Designing a nanobody against a Bacteroidota helix-turn-helix protein

The target is a helix-turn-helix domain-containing protein from Bacteroidota, possibly a single domain of it: MDVIVIEKRAFEQINQKLGDLLKQTKSVVETHQAICQDKKWLDTQEVCQLLGISKRSLQNYKDRNLLPYSYINRKNYYKRSDVLELLESQTAKTEI

The starting nanobody, numbered sequentially along its chain, is: EVQVVESGGGLVQPGGSLRLSCAASGFSFDFEDIIMAWYRQAPGNQHERVAIINLFGITKYRDSVKGRFTISRDNAKNTGYLQMNSLKSEDTAVYYCATTDDPEGYGESDFEYWGQGTQVTVSS

Here is the predicted structure of the unmutated complex.
């Protein structure tokens, strides 16, 4: 069984970075959340408004299997939790 | 055709400020669909990223410029900005605006469109 040893200072730096990322993610979501009203399921326009992105960008995430969706009665619907997970993942990927 | 043009560079004294602009045009899609970053290169040094802004408006900065530089964009004007305050001699470099329409294009090699650079010189 492999054991991973992490220096306390390195662990604290990782936790600090995670906290900073969560803070940035929360701020962006709060800016757009008034548009979506805490709905569990969002349509395409609501997702674009929540994330501040275009329909083209949303489609690109869907094509890359980064955002699950349901297609019902010729409309796309998205779980709000999946949309927020996309925001969190892209925030974590944004690096120097 | 796609064009990315930087402007706003120049000669300033230490402690001065400059605002760089990145005007983008000719995309088949809106400016809001672009990830944008600023890079710089001084003679004898490697190309380095100083700031990035993603599609969601999340920004990140190199530690040496945090608190002094601010990346932003104005989607209505198809223009990105790098506000550089409290400039130091070590900030002397050619600054490049880099853009991509790949929604996961965060690596330097993912940036397809680059300007030709604008010189920033900080000296007394």
């Amino acid at each position: 069984m492999d054991v991973i040893v992490i220096e306390k200072r390195a662990f604290e730096q990782i936790n600090q970075k995670l906290g900073d990322l969560l803070k940035q993610t929360k701020s962006v979501v709060e800016t757009h959340q008034a548009i979506c009203q805490d709905k569990k399921w969002l349509d395409t326009q609501e997702v674009c408004q929540l994330l501040g992105i275009s329909k083209r960008s949303l489609q690109n995430y869907k094509d890359r299997n980064l955002l699950p969706y349901s297609y019902i009665n010729r409309k796309n619907y998205y779980k709000r939790s999946d949309v927020l997970e996309l925001l969190e993942s892209q925030t974590a990927k944004t690096e120097i | 055709e796609v064009q990315v043009v930087e402007s706003g560079g120049g000669l300033v004294q230490p402690g001065g400020s400059l605002r760089l602009s990145c005007a983008a045009s000719g995309f088949s899609f809106d400016f809001e669909d672009i990830i944008m970053a600023w890079y710089r290169q001084a003679p004898g040094n490697q190309h380095e990223r100083v700031a990035i802004i993603n599609l969601f408006g999340i920004t990140k900065y190199r530690d040496s410029v945090k608190g002094r530089f601010t990346i932003s964009r104005d989607n209505a004007k198809n223009t990105g900005y790098l506000q550089m305050n409290s400039l130091k001699s070590e900030d002397t470099a050619v600054y490049y605006c880099a853009t991509t329409d790949d929604p996961e294009g965060y690596g330097e090699s993912d940036f397809e469109y680059w300007g030709q650079g604008t010189q920033v010189t900080v000296s007394s």

All structures and binding outcomes here come from computation, not from measurement.

What does Glu104→Leu do in the binder's CDR3 loop? It is predicted to bind more weakly than the starting design, which remains the incumbent, the best design so far. Glu104 rests against the target's Leu66, hydrogen-bonds to Gln90 and forms a salt bridge with Lys93. Leucine can make neither polar interaction, but the variant has no reliable modelled pose, so the cause is uncertain.

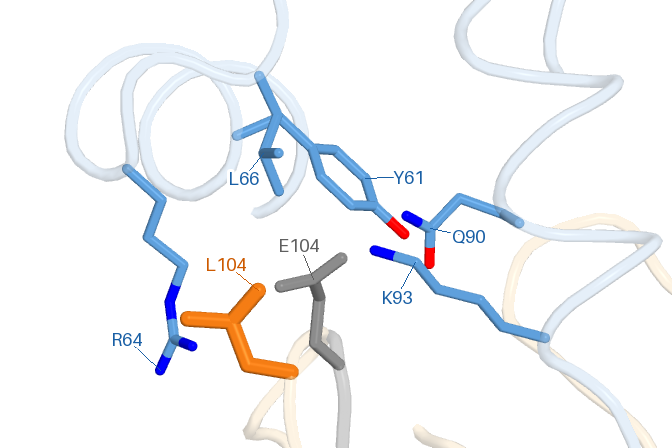
Glu104→Leu near Leu66, Gln90 and Lys93, with the old side chain gray, the new one orange and target residues blue. In every panel, a dashed line is a polar contact in that particular model; a bond that most other predictions lack is treated as absent in the text.

How does Asp101→Gln, in the same loop, fare? Predicted affinity stays about level, and the change is not kept. A salt bridge to the target's Arg56 gives way to a backbone hydrogen bond with Arg64. Meanwhile, the binder's Phe29 moves from Arg56 to Arg64, its Asp30 pairs with Arg56, and contacts with target Ser54 disappear. The gains and losses may simply cancel.

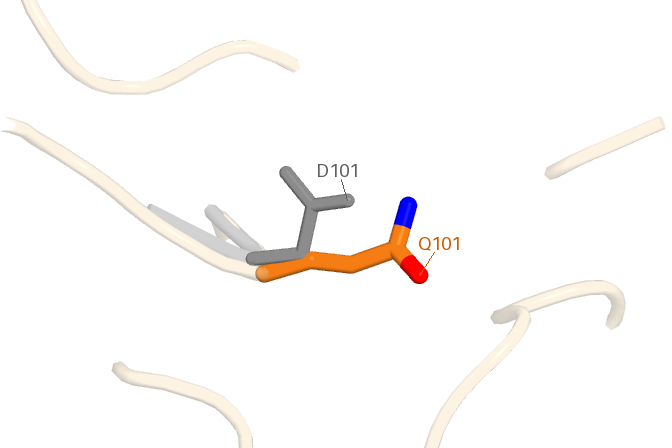
Asp101→Gln, with no target residue near enough to be drawn.

What about Ile58→His in CDR2? This is expected to hurt binding. Ile58 lies against the target's Thr91, on a helix, and histidine replaces its branched hydrocarbon with a more polar ring. That may suit the spot poorly, though there is no dependable pose to show how.

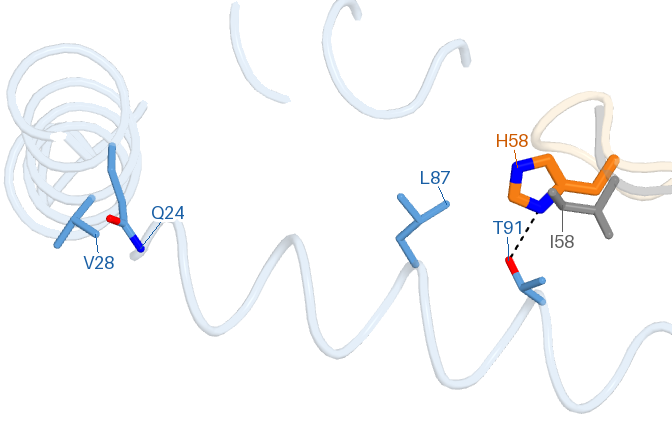
Ile58→His beside the target's Gln24, Val28, Leu87 and Thr91.

And Ile58→Phe, with a nonpolar ring? Predicted affinity falls sharply, so isoleucine stays. Again the binder cannot be placed with confidence. Since both rings do worse, the space beside the target's Thr91 probably selects for shape, and hydrophobicity alone is not enough.

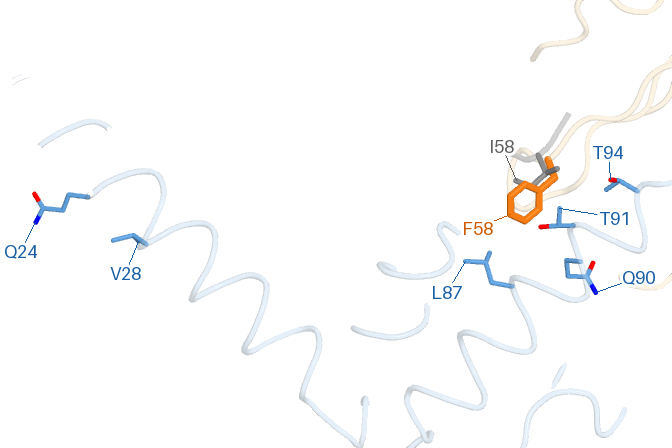
Ile58→Phe among target residues including Leu87, Gln90, Thr91 and Thr94.

What happens with Ile52→Leu/Asp102→Lys/Glu104→Asp, spanning CDR2 and CDR3? The trio scores far below the incumbent. Originally, Ile52 touches the target's Thr94, while Asp102 and Glu104 pair with target Arg64 and Lys93. The changes move a branch point, reverse a charge and shorten an acid. With no trustworthy pose, none can be singled out.

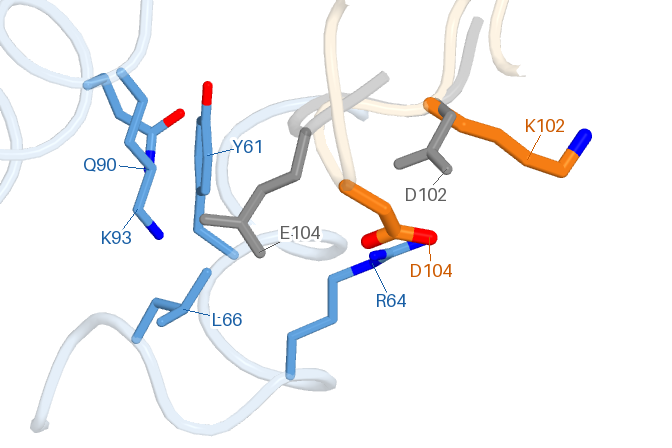
Glu104→Asp and Asp102→Lys near the target's Arg64, Leu66, Gln90 and Lys93.

Does Pro103→Ala in CDR3 make a difference? It is predicted to diminish binding. Proline sits against the target's Tyr61 and Arg64, and its ring restricts the backbone. Alanine offers less surface and more freedom, either of which could matter, but its placement is unresolved.

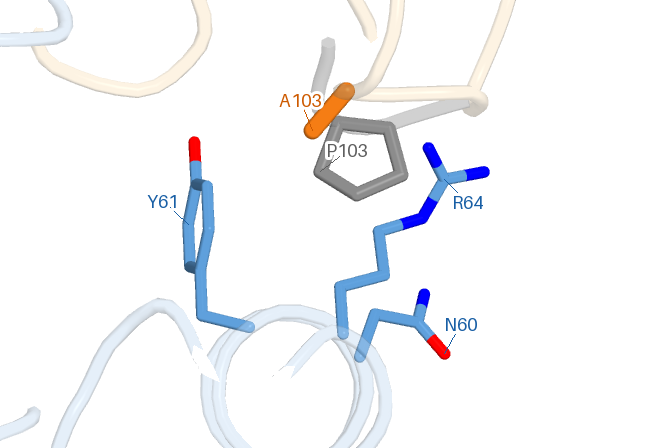
Pro103→Ala beside the target's Asn60, Tyr61 and Arg64.

Over in CDR1, what comes of Phe29→Ile? The variant is predicted to bind more tightly and becomes the incumbent. Phe29 leans on the target's Arg56, whereas Ile29 meets Arg64. The binder's Asp30 gains a salt bridge to Arg56 and a hydrogen bond to target Asn60, while contacts with target Ser54 and the Thr91 backbone drop away. The smaller side chain may let the loop settle better, although a similar shift with Asp101→Gln brings no predicted gain.

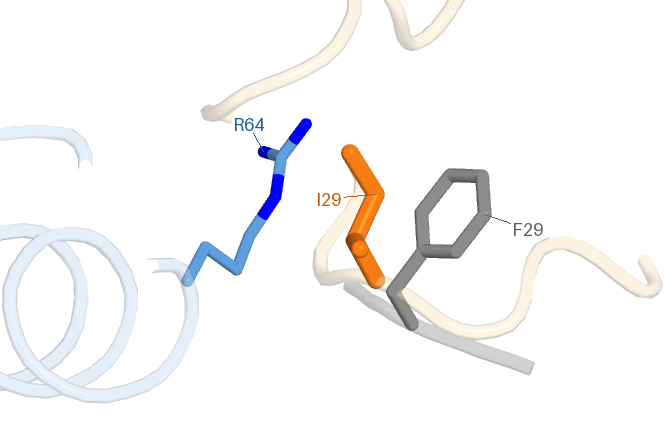
Phe29→Ile next to the target's Arg64.

How does Tyr106→Lys in CDR3 compare? Predicted affinity falls. Tyrosine hydrogen-bonds to the target's Gln90 and lies along Lys93 and Thr94. Lysine finds no lasting partner, and the binder's Ile58 also loses touch with target Thr91. A positive charge may be unwelcome so near Lys93.

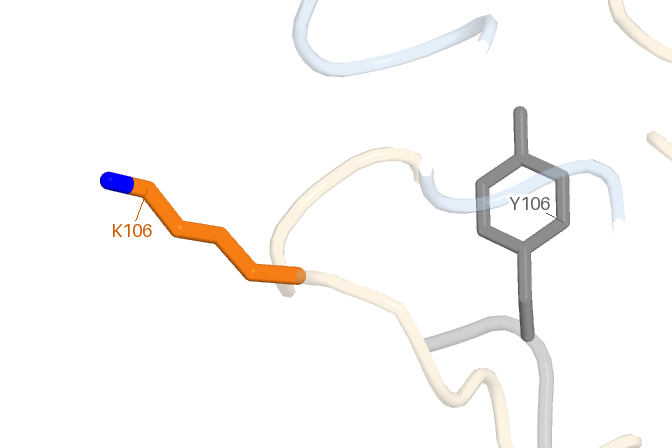
Tyr106→Lys, with no target residue close enough to appear.

What is the effect of Asp30→Glu/Tyr61→Phe/Tyr106→Val, one change in each binder CDR? Together they are expected to hurt binding. Glu30 keeps the salt bridge to target Arg56 but loses the hydrogen bond to Asn60. Binder position 61 only grazes target Ile96 either way. Val106 still touches target Lys93 but gives up Gln90 and Thr94. The lost hydrogen bonds may outweigh a new one between binder Asp33 and the target's own Tyr61, but no single change can be blamed.

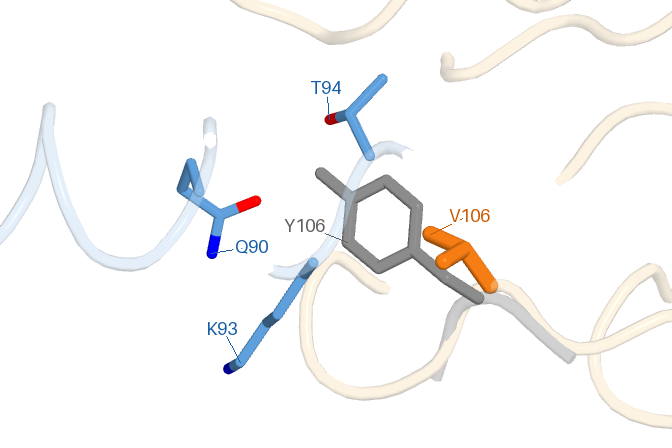
Tyr106→Val with the target's Gln90, Lys93 and Thr94.

What about Tyr106→Gln alone? It scores about level with the incumbent, so tyrosine stays. Glutamine hydrogen-bonds to the target's Gln90 and Thr94 and rests against Lys93. Set beside lysine and valine, this suggests that a hydrogen bond to Gln90 matters more here than an aromatic ring.

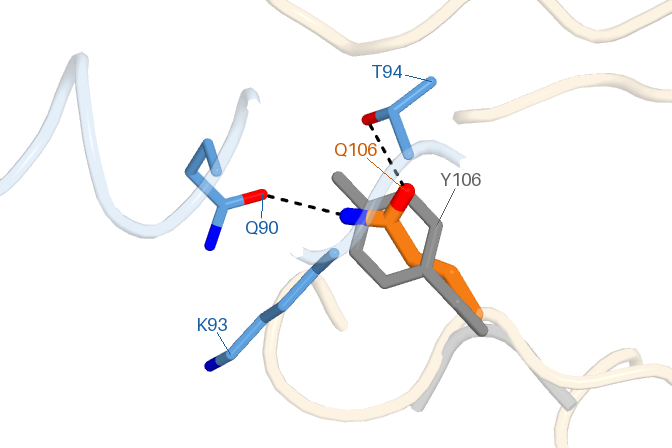
Tyr106→Gln alongside the target's Gln90, Lys93 and Thr94.

Back in CDR2, how does Phe56→Leu turn out? Predicted affinity rises, and the change is carried forward. Phenylalanine spreads across a largely hydrophobic target patch of Leu51, Ile53, Tyr61, Leu86, Leu87 and Gln90. Leucine keeps to Tyr61, Leu87 and Gln90, but hydrogen bonds appear around it: binder Asn54 to the Gln90 backbone, the backbone of binder Leu55 to Tyr61, and binder Lys60 to the target's Thr91 backbone. A less bulky side chain plausibly lets the whole loop sit closer.

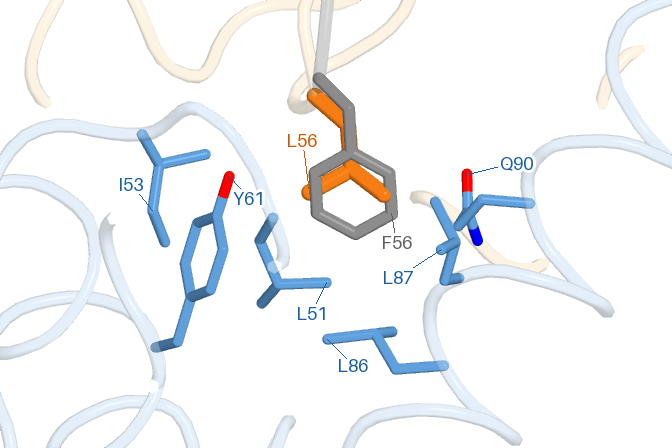
Phe56→Leu amid the target's Leu51, Ile53, Tyr61, Leu86, Leu87 and Gln90.

What does Asp30→Arg do in CDR1? The variant is predicted to bind more weakly. Aspartate forms a salt bridge with the target's Arg56 and a hydrogen bond with Asn60. Arginine still touches Arg56 but loses both interactions and puts like charges together, probably turning attraction into repulsion.

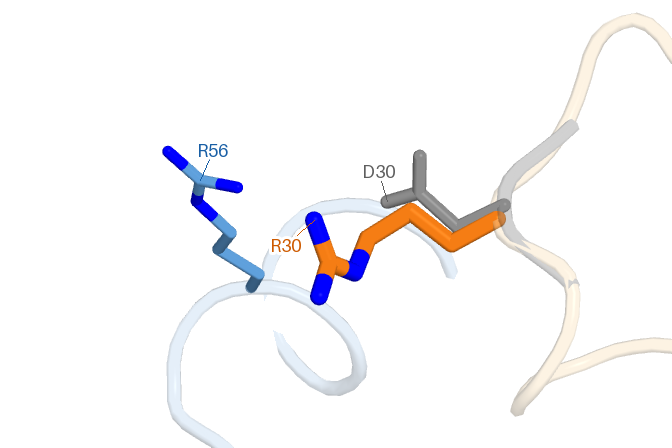
Asp30→Arg beside the target's Arg56.

How does the design respond to Ile52→Ser in CDR2? Predicted affinity falls steeply. Isoleucine presses against the target's Thr94, and small, polar serine cannot supply the same nonpolar surface. No convincing pose emerges, so the importance of that packing is an inference.

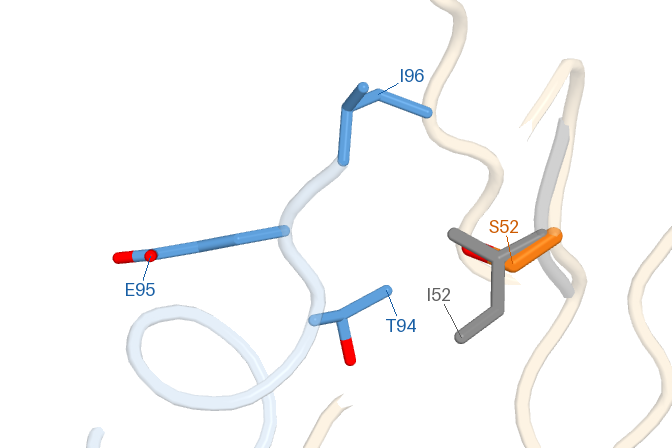
Ile52→Ser near the target's Thr94, Glu95 and Ile96.

And Ile29→Gly in CDR1? This scores below the incumbent. Isoleucine's contact with the target's Arg64 vanishes, and glycine makes no stable one of its own. With phenylalanine also trailing isoleucine, the position seems to prefer a medium-sized side chain.

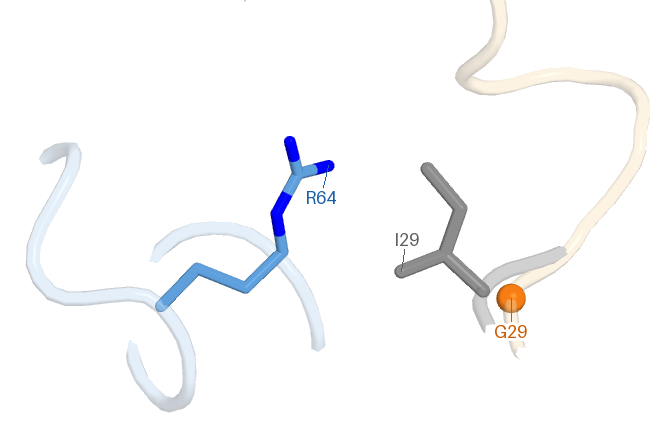
Ile29→Gly by the target's Arg64.

Does lengthening a CDR3 acid with Asp101→Glu matter? Predicted binding is essentially unchanged, and the incumbent stands. By now Asp101 engages the target through a backbone hydrogen bond to Arg64, which glutamate preserves.

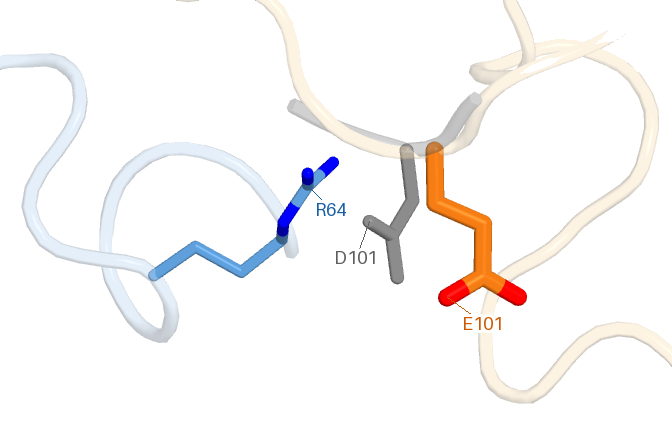
Asp101→Glu with the target's Arg64.

What if Asp101→Gly removes that side chain altogether? Predicted affinity again holds about steady, and aspartate is retained. The hydrogen bond to target Arg64 survives. Glutamine, glutamate and glycine all make it, suggesting that this position contributes mainly through its backbone.

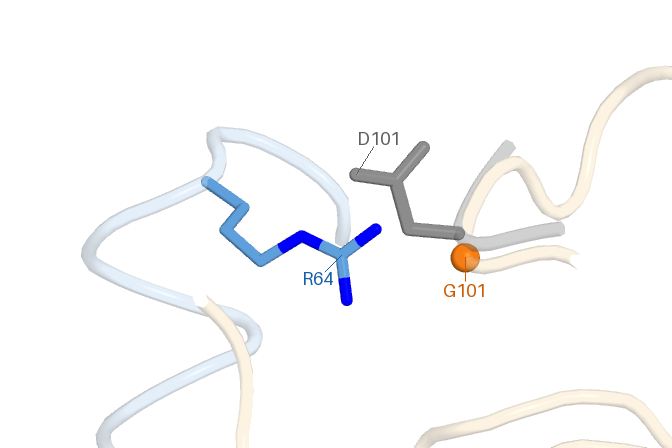
Asp101→Gly near the target's Arg64.

Where does Ile29→Leu/Glu32→Gly/Ile58→Asn land? It is predicted to bind far more weakly. In the incumbent, Ile29 touches target Arg64, Glu32 hydrogen-bonds to target Ser54 and Ser57, and Ile58 lies against target Thr91 and Thr94. Glycine removes a hydrogen-bonding side chain and asparagine makes a nonpolar one polar, but without a credible pose the effects cannot be separated.

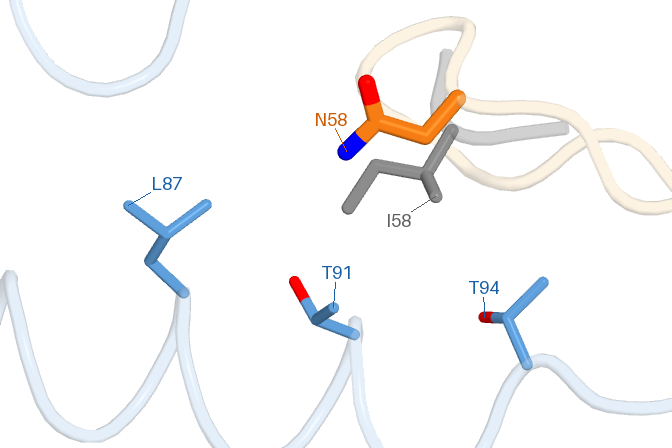
Ile58→Asn beside the target's Leu87, Thr91 and Thr94.

What follows from Lys60→Tyr in CDR2? It is expected to hurt binding badly. Lysine hydrogen-bonds to the backbone of the target's Thr91 and Thr94 and lies along Thr94 and Ile96. A stiff ring probably cannot imitate that flexible chain and its amine tip, though the variant's position on the target is uncertain.

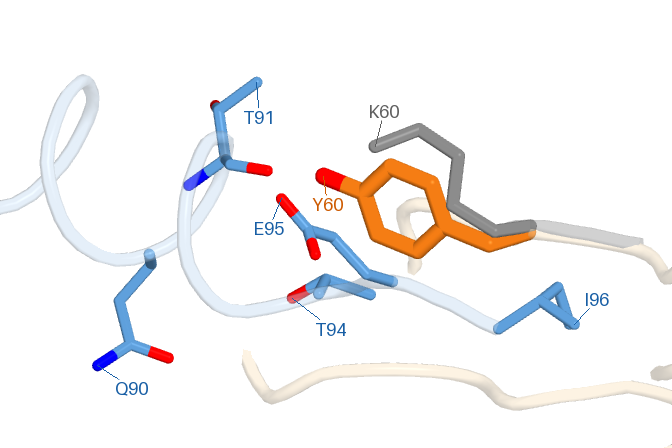
Lys60→Tyr among target residues including Thr91, Thr94 and Ile96.

How does Asp102→Asn/Glu104→Ala/Glu112→Lys, all in CDR3, fare? The combination is predicted to boost binding and becomes the incumbent. Positions 102 and 112 have no persistent target contact just before or after the change. Ala104 gives up the salt bridge to target Lys93 and merely brushes it, while binder Tyr106 gains packing against target Gln90. These contacts do not readily explain the gain. The loop's reduced negative charge might contribute, but no one change can take the credit.

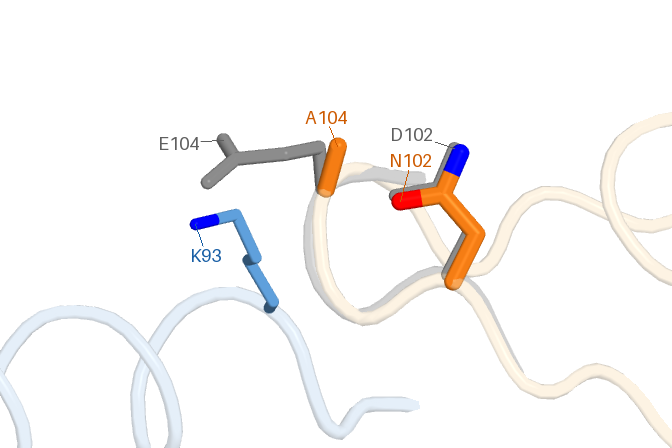
Glu104→Ala and Asp102→Asn with the target's Lys93.

The best design overall carries Phe29→Ile/Phe56→Leu/Asp102→Asn/Glu104→Ala/Glu112→Lys. It has a confidently modelled interface and is predicted to bind far more tightly than the start. Its sequence is: EVQVVESGGGLVQPGGSLRLSCAASGFSIDFEDIIMAWYRQAPGNQHERVAIINLLGITKYRDSVKGRFTISRDNAKNTGYLQMNSLKSEDTAVYYCATTDNPAGYGESDFKYWGQGTQVTVSS

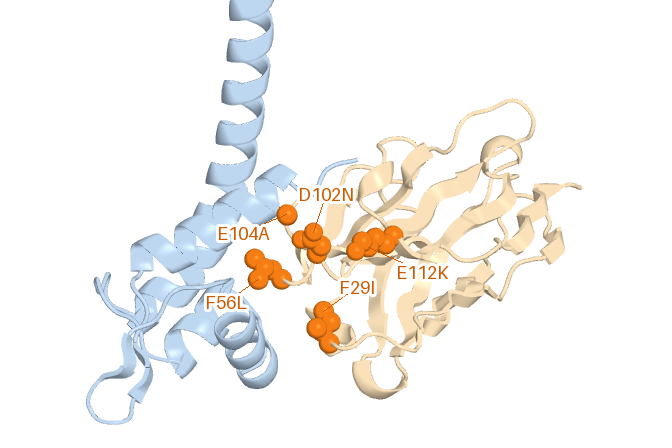
The final complex, with the target pale blue, the binder pale orange and side chains that differ from the start as orange spheres.

Against this target, the predictions favor medium-sized aliphatic side chains at the binder's packing positions: Ile29 on the target's Arg64, Ile52 on Thr94, Ile58 on Thr91, and Leu56 in the patch around Tyr61 and Leu87. They also favor specific polar partners: an acid at binder position 30 for the target's Arg56, lysine at 60 for the backbone of Thr91 and Thr94, and tyrosine or glutamine at 106 for Gln90. Within CDR3, proline is preferred to alanine at 103, position 101 is tolerant, and the acids at 102, 104 and 112 are better replaced, as a set, by asparagine, alanine and lysine. The binder changes they argue against are rings at 58 or 60, glycine at 29, serine at 52, leucine at 104, and positive charges at 30 or 106, where the target already presents its own.